# A helical minibinder on the strands of a pentapeptide repeat protein

An isoleucine, set on a β-strand near other isoleucines and bordered by charged side chains, marks this site on a pentapeptide repeat-containing protein from *Staphylococcus hominis*. An 84-residue helical minibinder was modelled against it.

Target sequence, possibly a single domain: FKHCDFSEGIFKNVSSISNSKIINCNFDKSIFENVNFFKTLIIKSNLTVTSFDENHFNTLTIEHSIFKNSNIRNVKFDNVTFKKVIFENVTMDLCHFENVKIKDCIFKHVTINNSSIPEKLLKELHKQDVTFENM

Starting binder: DFERRVRRVFDELAEEYRRRMEEEARRGGSPRAVRQIFEEAPFDALDRLEKMAKNEEEKRIGMELAYEEYKKLEAIMREVLANN

This is the structural model for those sequences.
């Protein structure tokens, strides 16, 4: 998918988004509920005002993208890389982080609640504008 | 120094993207088309920063400046859209 406008998209109970390259796509105000991302690359894409609930991120790279005013809830991050991503005003709740890499990202006003985070990743995130609640 | 060089580059980038967004609006481009131009700009700023920063300290400083640039560009986009 290249240069696609998926703004206000509703992706519910989609079995998976797999083996996909998503480049320069707009997901502004999109909702992802019960979606499995598998072996997927998201680049130069707008993820502003997005809502994720009950998703599995399994081998997903998000690079050169924007998460702003987004809500991420009940998501399992498994083998995920964030590179050159802007996170602004993002809430993550009830999430499980496993094998997550972060490189050259900006975190501003990010909150992570009720989540399981490996110690190494937690130490990296403590250096950023990230608030942890009920951990 | 590094911070001054980056601020100068980012100021030039903001002027370039303002001109592109205004031209698109004047041609009757949709709000979405203007926003699409804006969406390229913060990542252009990050690419330029990657070429300028020589160490981890400069990368950290540069990322804070990149965030400031992103907010500036967003404000410019909103101004252009409000005027058209």
């Amino acid at each position: 998918f290249k240069h696609c406008d998926f703004s206000e998209g509703i992706f519910k109970n989609v079995s998976s988004i797999s083996n996909s390259k998503i480049i320069n796509c707009n997901f502004d105000k999109s909702i992802f509920e019960n979606v499995n991302f598998f072996k997927t690359l998201i680049i130069k894409s707008n993820l502003t005002v997005t809502s994720f609930d009950e998703n599995h991120f399994n081998t997903l790279t998000i690079e050169h993208s924007i998460f702003k005013n987004s809500n991420i809830r009940n998501v399992k991050f498994d083998n995920v890389t964030f590179k050159k991503v802007i996170f602004e005003n993002v809430t993550m709740d009830l999430c499980h982080f496993e094998n997550v890499k972060i490189k050259d990202c900006i975190f501003k006003h990010v909150t992570i609640n009720n989540s399981s985070i490996p110690e190494k990743l937690l130490k990296e995130l403590h250096k950023q504008d990230v608030t942890f609640e009920n951990m | 120094d590094f911070e001054r060089r980056v601020r100068r580059v980012f100021d030039e980038l903001a002027e370039e993207y303002r001109r592109r967004m205004e031209e698109e609006a004047r041609r009757g481009g949709s709000p979405r088309a203007v926003r699409q131009i804006f969406e390229e700009a913060p990542f252009d700023a990050l690419d330029r920063l990657e070429k300028m920063a020589k160490n981890e300290e400069e990368k950290r400083i540069g990322m804070e400046l990149a965030y400031e640039e992103y907010k500036k560009l967003e404000a410019i986009m909103r101004e252009v859209l409000a005027n058209n």

All structures were predicted, and the binding outcomes were computed from them rather than measured.

That isoleucine is the target's I66, and its neighbours are I86 and I106. The binder met this surface with its second and third helices. Each variant was made from the template, the best design so far, and replaced it only if computed binding improved.

## The charged border and the aromatic side chains

E74L altered a glutamate on the binder's third helix that formed a salt bridge with the target's K68. Computed binding went down, and no reliable placement of the binder emerged. Leucine cannot pair with a lysine's charge, so the lost bridge was a likely cause.

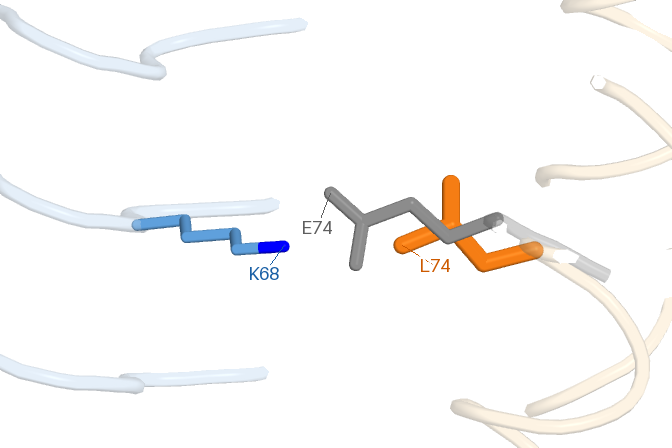
E74L beside the target's K68, with the old side chain in gray, the new one in orange and target residues in blue. Only one of the repeated predictions is pictured each time, with dashes for its possible hydrogen bonds; a bond that most other predictions lack is treated as absent in the text.

F43L replaced a ring on the second helix that rested against the target's H64, S65 and I66. The modelled interaction was about as strong as before. Leucine lay against the target's K44, S45 and I66, and its backbone hydrogen-bonded to H64, which may have compensated for the missing ring in this template.

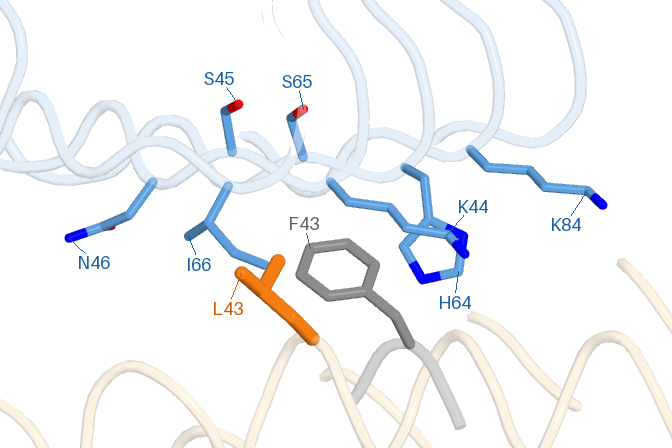
F43L among the target's K44, S45, H64 and I66.

Y70L exchanged a third-helix tyrosine that leaned on the target's K68. Computed binding hardly moved. Leucine only grazed the target's I86 and E88, while the binder's E56 gained a salt bridge to the target's K103. Either the tyrosine contributed little at this stage or the new bridge offset its loss.

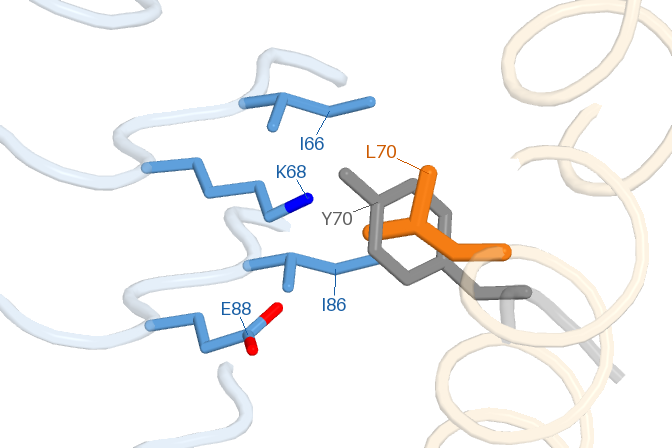
Y70L with the target's I66, K68, I86 and E88.

D47H+E64Y removed two binder acids: D47 brushed the target's H64, and E64 paired with the target's K108. The variant was predicted to weaken binding, and its position on the target was uncertain. Losing the K108 salt bridge was a plausible cause, although neither mutation was tried alone.

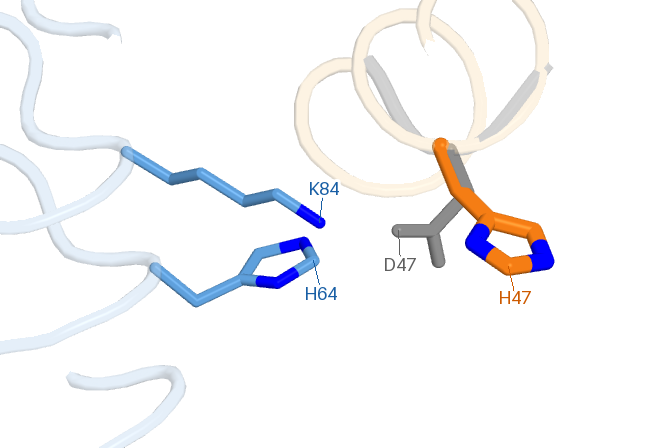
D47H near the target's H64 and K84, with the variant laid onto the template's pose.

Y67F took the hydroxyl from a third-helix tyrosine that hydrogen-bonded to the target's E88 and lay against E88, I106 and K108. Predicted binding held steady. Phenylalanine kept the packing against E88 and K108, and backbone hydrogen bonds to the target's H64 appeared elsewhere. The ring seemed to matter more than its hydroxyl.

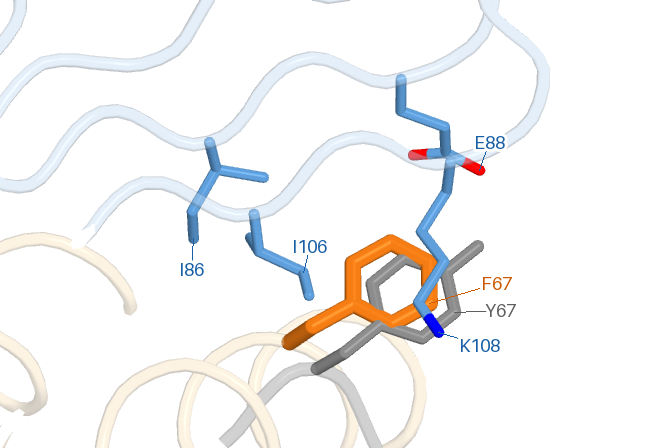
Y67F with the target's I86, E88, I106 and K108.

F43Y+Y67P changed both the binder ring beside the target's H64, S65 and I66 and the one beside E88, I106 and K108. The modelled interaction became much weaker, with no dependable pose. Proline removes the ring and tends to break a helix, making it the likelier culprit, but the added hydroxyl at position 43 could also have contributed.

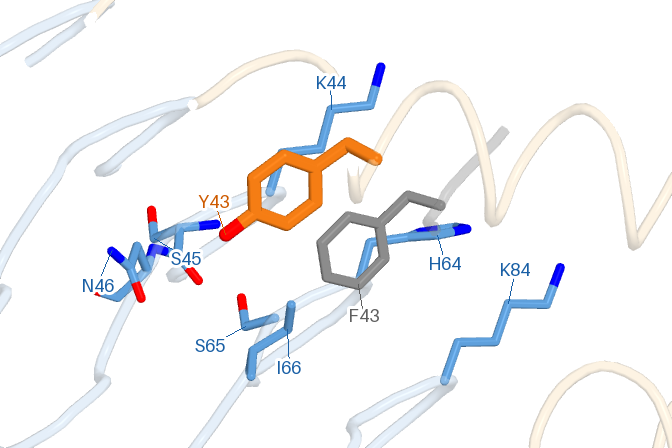
F43Y near the target's H64, S65, I66 and K84.

K71P+R78I replaced two positive residues on the third helix. Both sat near the like charge of the target's K68, and K71 also bridged to the target's E88. Computed binding fell sharply, and the binder could not be placed with confidence. Any relief of repulsion was probably outweighed by a distorted helix and the lost bridge, though the two mutations were not separated.

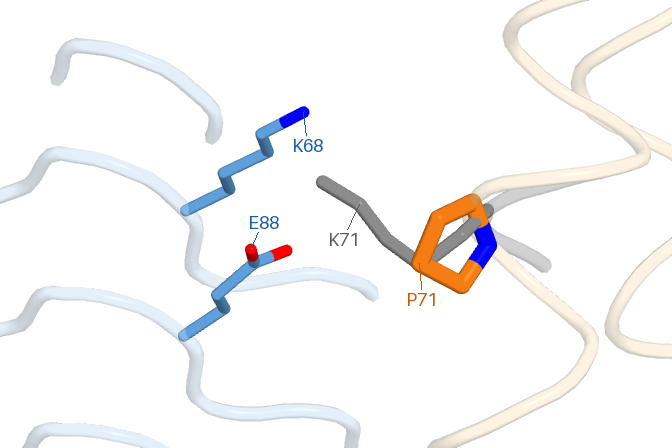
K71P near the target's K68 and E88, with the variant laid onto the template's pose.

R32V+K71R altered the binder's salt bridges to the target's D5 and E88, respectively. The pair made no appreciable difference to predicted binding. Valine had no lasting contact, whereas arginine kept the E88 bridge without the close approach to the target's K68. The D5 bridge appeared dispensable, unless the arginine made up for it.

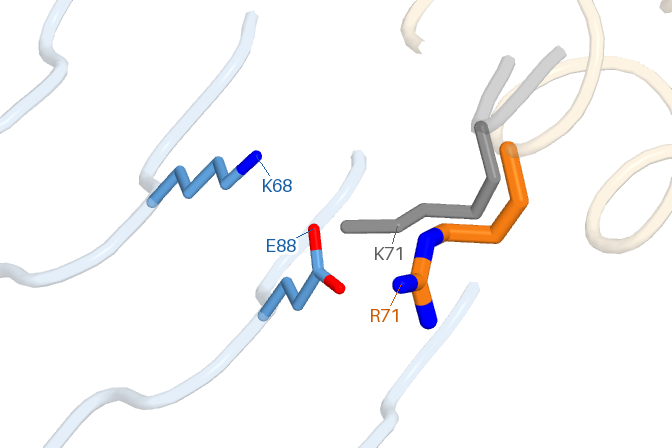
K71R with the target's K68 and E88.

## The second helix and the isoleucine patch

R35Q changed a second-helix arginine that had no consistent contact with the target. Computed binding went up greatly, and the variant became the template. Glutamine itself barely reached the target's N46, but the binder's E39, P42 and F43 gained packing against the target's I66, I86 and K84, respectively. The binder's R32 lost its bridge to the target's D5, and M63 its contact with I106. The benefit seemed indirect: removing a long, charged side chain may have let the helix settle onto the strands.

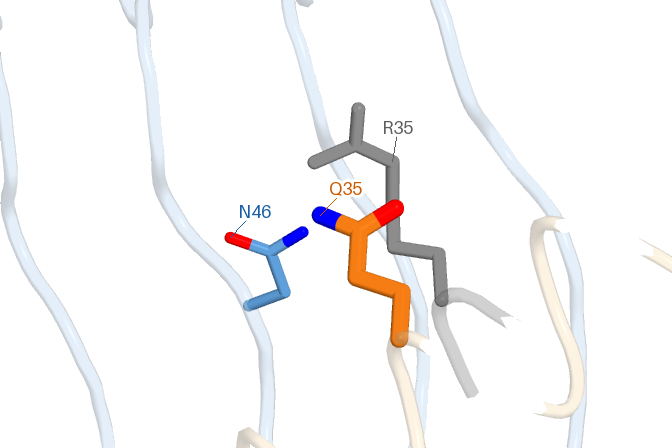
R35Q beside the target's N46.

F43L was made again, now replacing a ring that reached the target's K84 and I86 as well as H64, S65 and I66. This time the modelled interaction weakened greatly. Leucine made the same contacts as in the earlier variant, but the binder shifted, and its E39 and P42 left the target's I66 and I86. Leucine apparently sufficed for the original seating but could not span the wider patch that phenylalanine now covered.

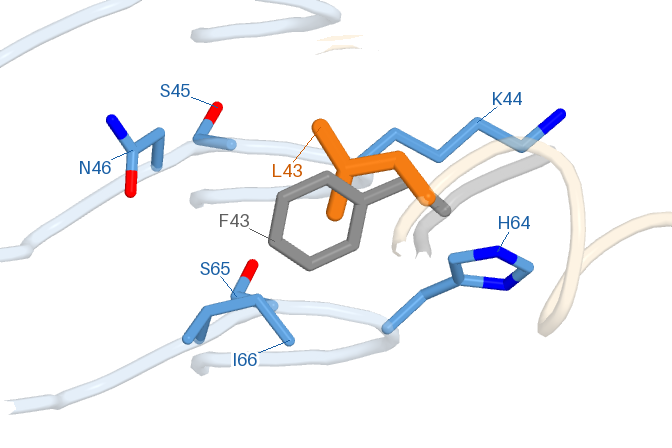
F43L among the target's K44, S45, H64 and I66, with the template laid onto the new pose.

Y67E put an acid in place of the binder ring that hydrogen-bonded to the target's E88 and covered I106 and K108. Computed binding dropped. Glutamate retained only the I106 contact, the binder's Y70 took over those with E88 and K108, and its E39 lost hold of the target's N46 and I66. Unlike phenylalanine, glutamate offered no broad packing face, and it may have been repelled by E88.

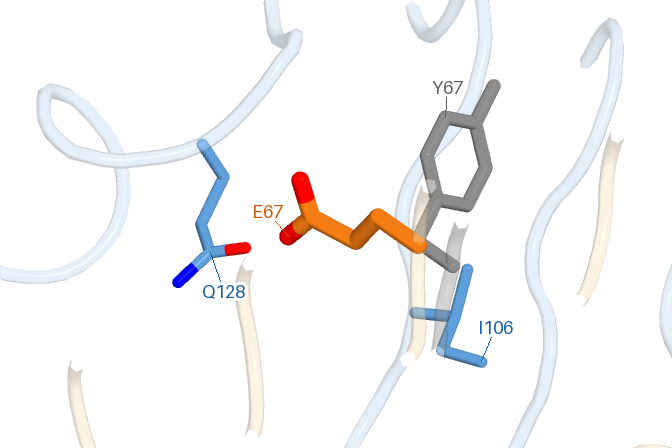
Y67E with the target's I106 and Q128, with the template laid onto the new pose.

F43L+L46Y combined a smaller side chain over the target's I66 and I86 with a larger one where the binder's L46 touched the target's K84 and I106. The combination was predicted to weaken binding severely and gave no trustworthy pose. F43L alone had been costly in this template, so tyrosine evidently failed to rescue it, but its own effect remained unknown.

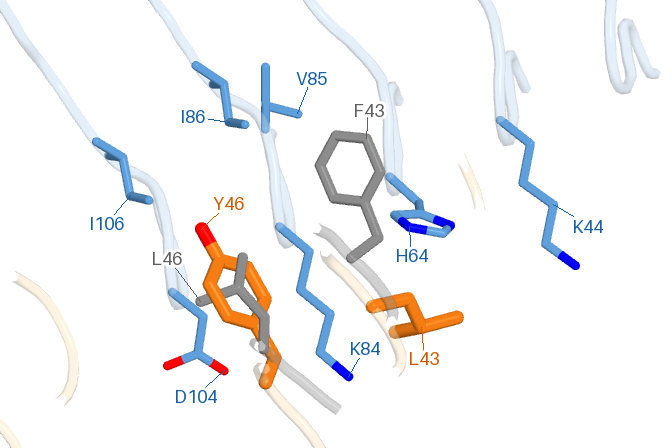
F43L+L46Y near the target's H64, K84, I86 and I106.

## Position 70 and its surroundings

R32L+Y70R replaced the binder's R32, now resting on the target's N26, and Y70, now resting on the target's I86. Predicted binding declined steeply, leaving the binder's placement unresolved. An arginine beside the target's nonpolar I86 and positive K68 seemed a poor match, though R32L may have shared the blame.

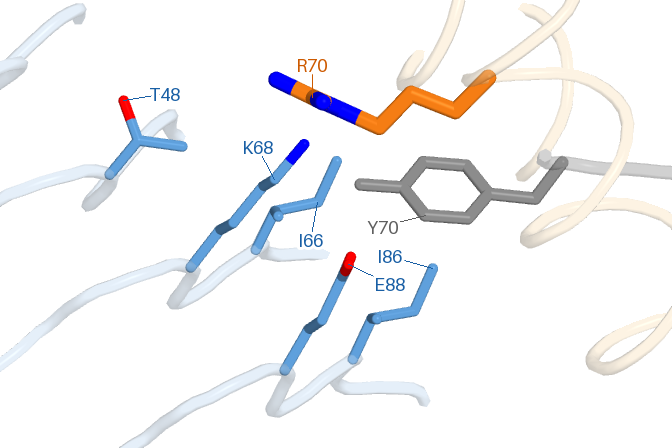
Y70R with the target's I66, K68, I86 and E88.

Y70F removed only the hydroxyl from the binder ring lying on the target's I86. The modelled interaction grew far weaker. Phenylalanine still touched I86, but the binder's E39 and D47 lost hydrogen bonds to the target's N46 and H64. The local contacts did not explain so large an effect. Since leucine had been tolerated before R35Q, the need for tyrosine may have arisen with the new seating.

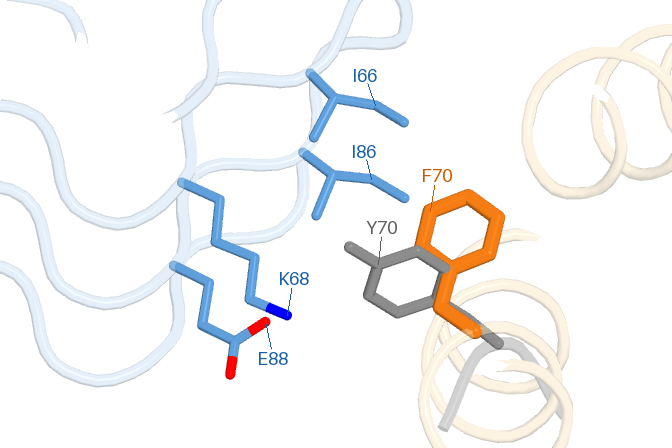
Y70F with the target's I66, K68, I86 and E88.

## Along the second helix toward the target's loops

A41G removed a methyl group from a second-helix position with no persistent target contact. Computed binding rose, and the mutation joined R35Q in the template. Glycine made no steady contact either, but the binder's Y70 gained a hydrogen bond to the target's E88, while E39 slipped off the target's I66. Glycine usually destabilizes helices, so a small adjustment in helix packing was only a tentative explanation.

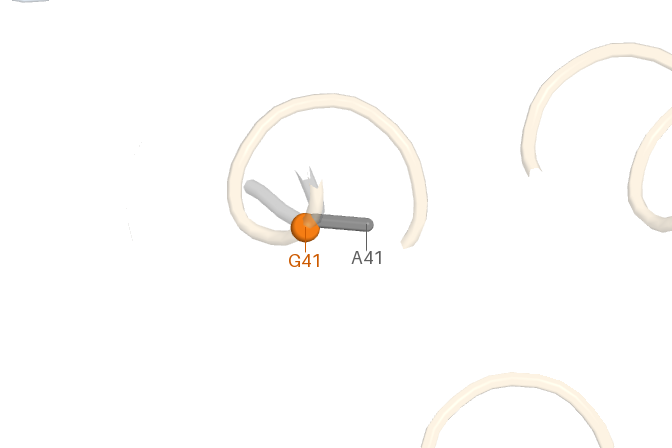
A41G, with no target residue close enough to be drawn.

D1N+E39M changed the binder's first residue, which had no steady target contact, and a glutamate that touched and hydrogen-bonded to the target's N46. The modelled interaction got stronger, and both mutations were carried forward. Methionine lay across the target's S45, N46 and I66, the binder's F38 also reached I66, and its R32 regained the bridge to the target's D5. A flexible nonpolar chain plausibly suited the edge of the isoleucine patch better than an acid, but no variant separated its effect from that of D1N.

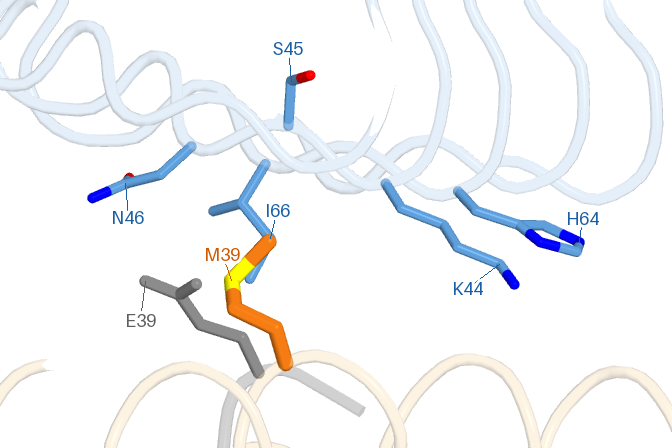
E39M with the target's S45, N46 and I66.

Q36R lengthened a binder side chain that only skimmed the target's H3 and N24. Computed binding stayed level. Arginine touched the same residues just as lightly, suggesting that its charge found no partner at this edge.

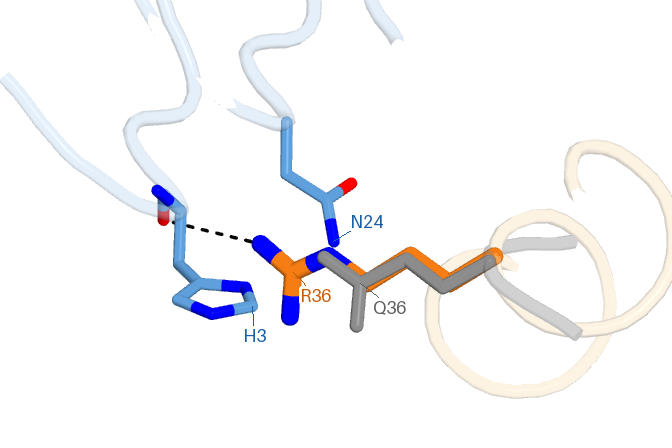
Q36R near the target's H3 and N24.

F38Y+Y70Q altered two binder rings on the target's I66, of which Y70 also covered I86 and hydrogen-bonded to E88. A large fall in predicted binding followed. The new tyrosine made no stable contact, glutamine merely brushed the target's I66, K68 and E88, and the binder's L46, K59 and M63 lost contacts with the target's K84, D104 and C105. Uncovering the isoleucines probably loosened the wider interface, though the cost could not be assigned to either mutation.

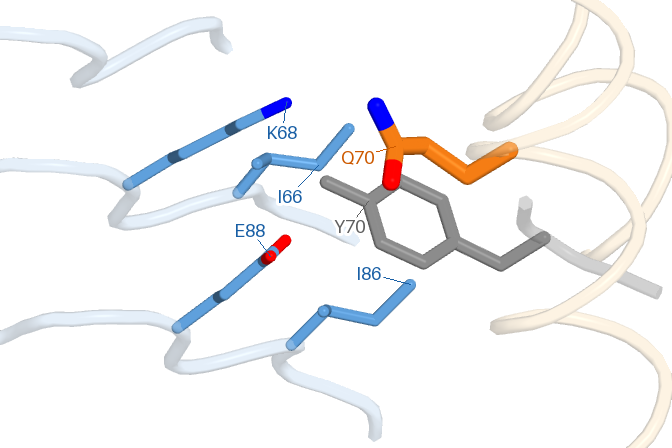
Y70Q with the target's I66, K68, I86 and E88.

A25V+Q36R paired a change on the binder's first helix, where alanine had no steady target contact, with the glutamine that skimmed the target's H3 and N24. The modelled interaction was essentially unchanged. Valine stayed clear of the target and arginine again only grazed it, consistent with both positions being peripheral.

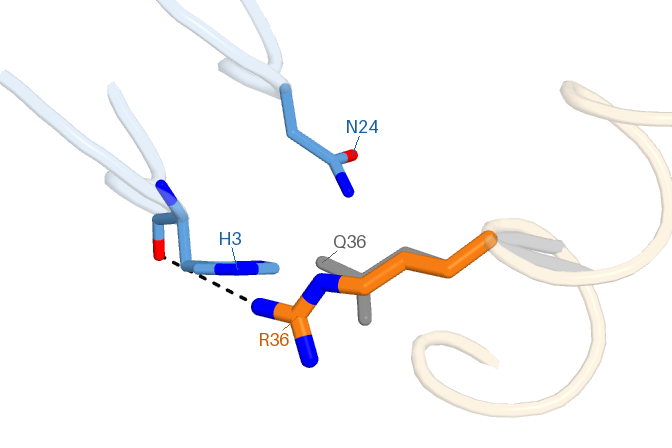
Q36R, in the A25V+Q36R variant, near the target's H3 and N24.

## The interface as a whole

The best design carried D1N+R35Q+E39M+A41G. It was predicted to bind far more strongly than the starting binder, with a confidently modelled interface.

Final binder: NFERRVRRVFDELAEEYRRRMEEEARRGGSPRAVQQIFMEGPFDALDRLEKMAKNEEEKRIGMELAYEEYKKLEAIMREVLANN

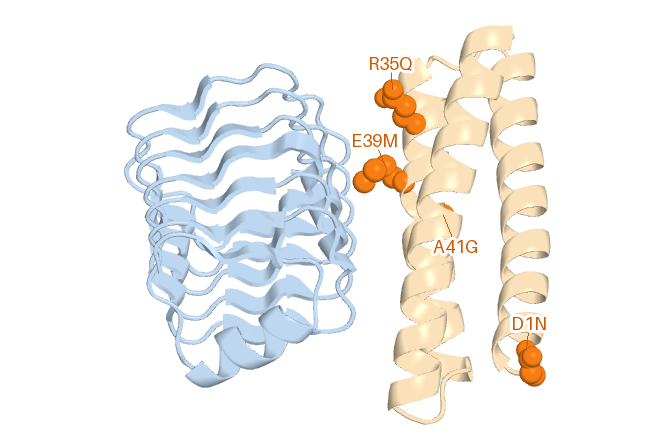
The final complex, with the target in pale blue, the binder in pale orange and side chains that differ from the start as orange spheres.

The predictions favored broad nonpolar cover over the target's I66, I86 and I106, supplied by the binder's F38, M39, F43, L46, Y67 and Y70. After R35Q, they called specifically for phenylalanine over leucine at binder position 43 and tyrosine over phenylalanine at 70. Position 67 appeared to need a ring, with the hydroxyl optional in the starting design.

Around that patch, the models favored complementary charges. The binder's E74 met the target's K68, E64 met K108, and D47 and E50 met K84, while the binder's K71 and K59 paired with the target's E88 and D104. Of these, only E74 was tested alone. Neutral glutamine was preferred to arginine at binder position 35, and glycine to alanine at 41, whereas position 36 accepted either glutamine or arginine.

The predictions argued against variants that put proline in the third helix, removed the acids facing the target's K68 or K108, or exchanged the central rings for charged or small polar side chains. They also cautioned against assuming that a mutation tolerated in one template would be tolerated once the binder sat differently.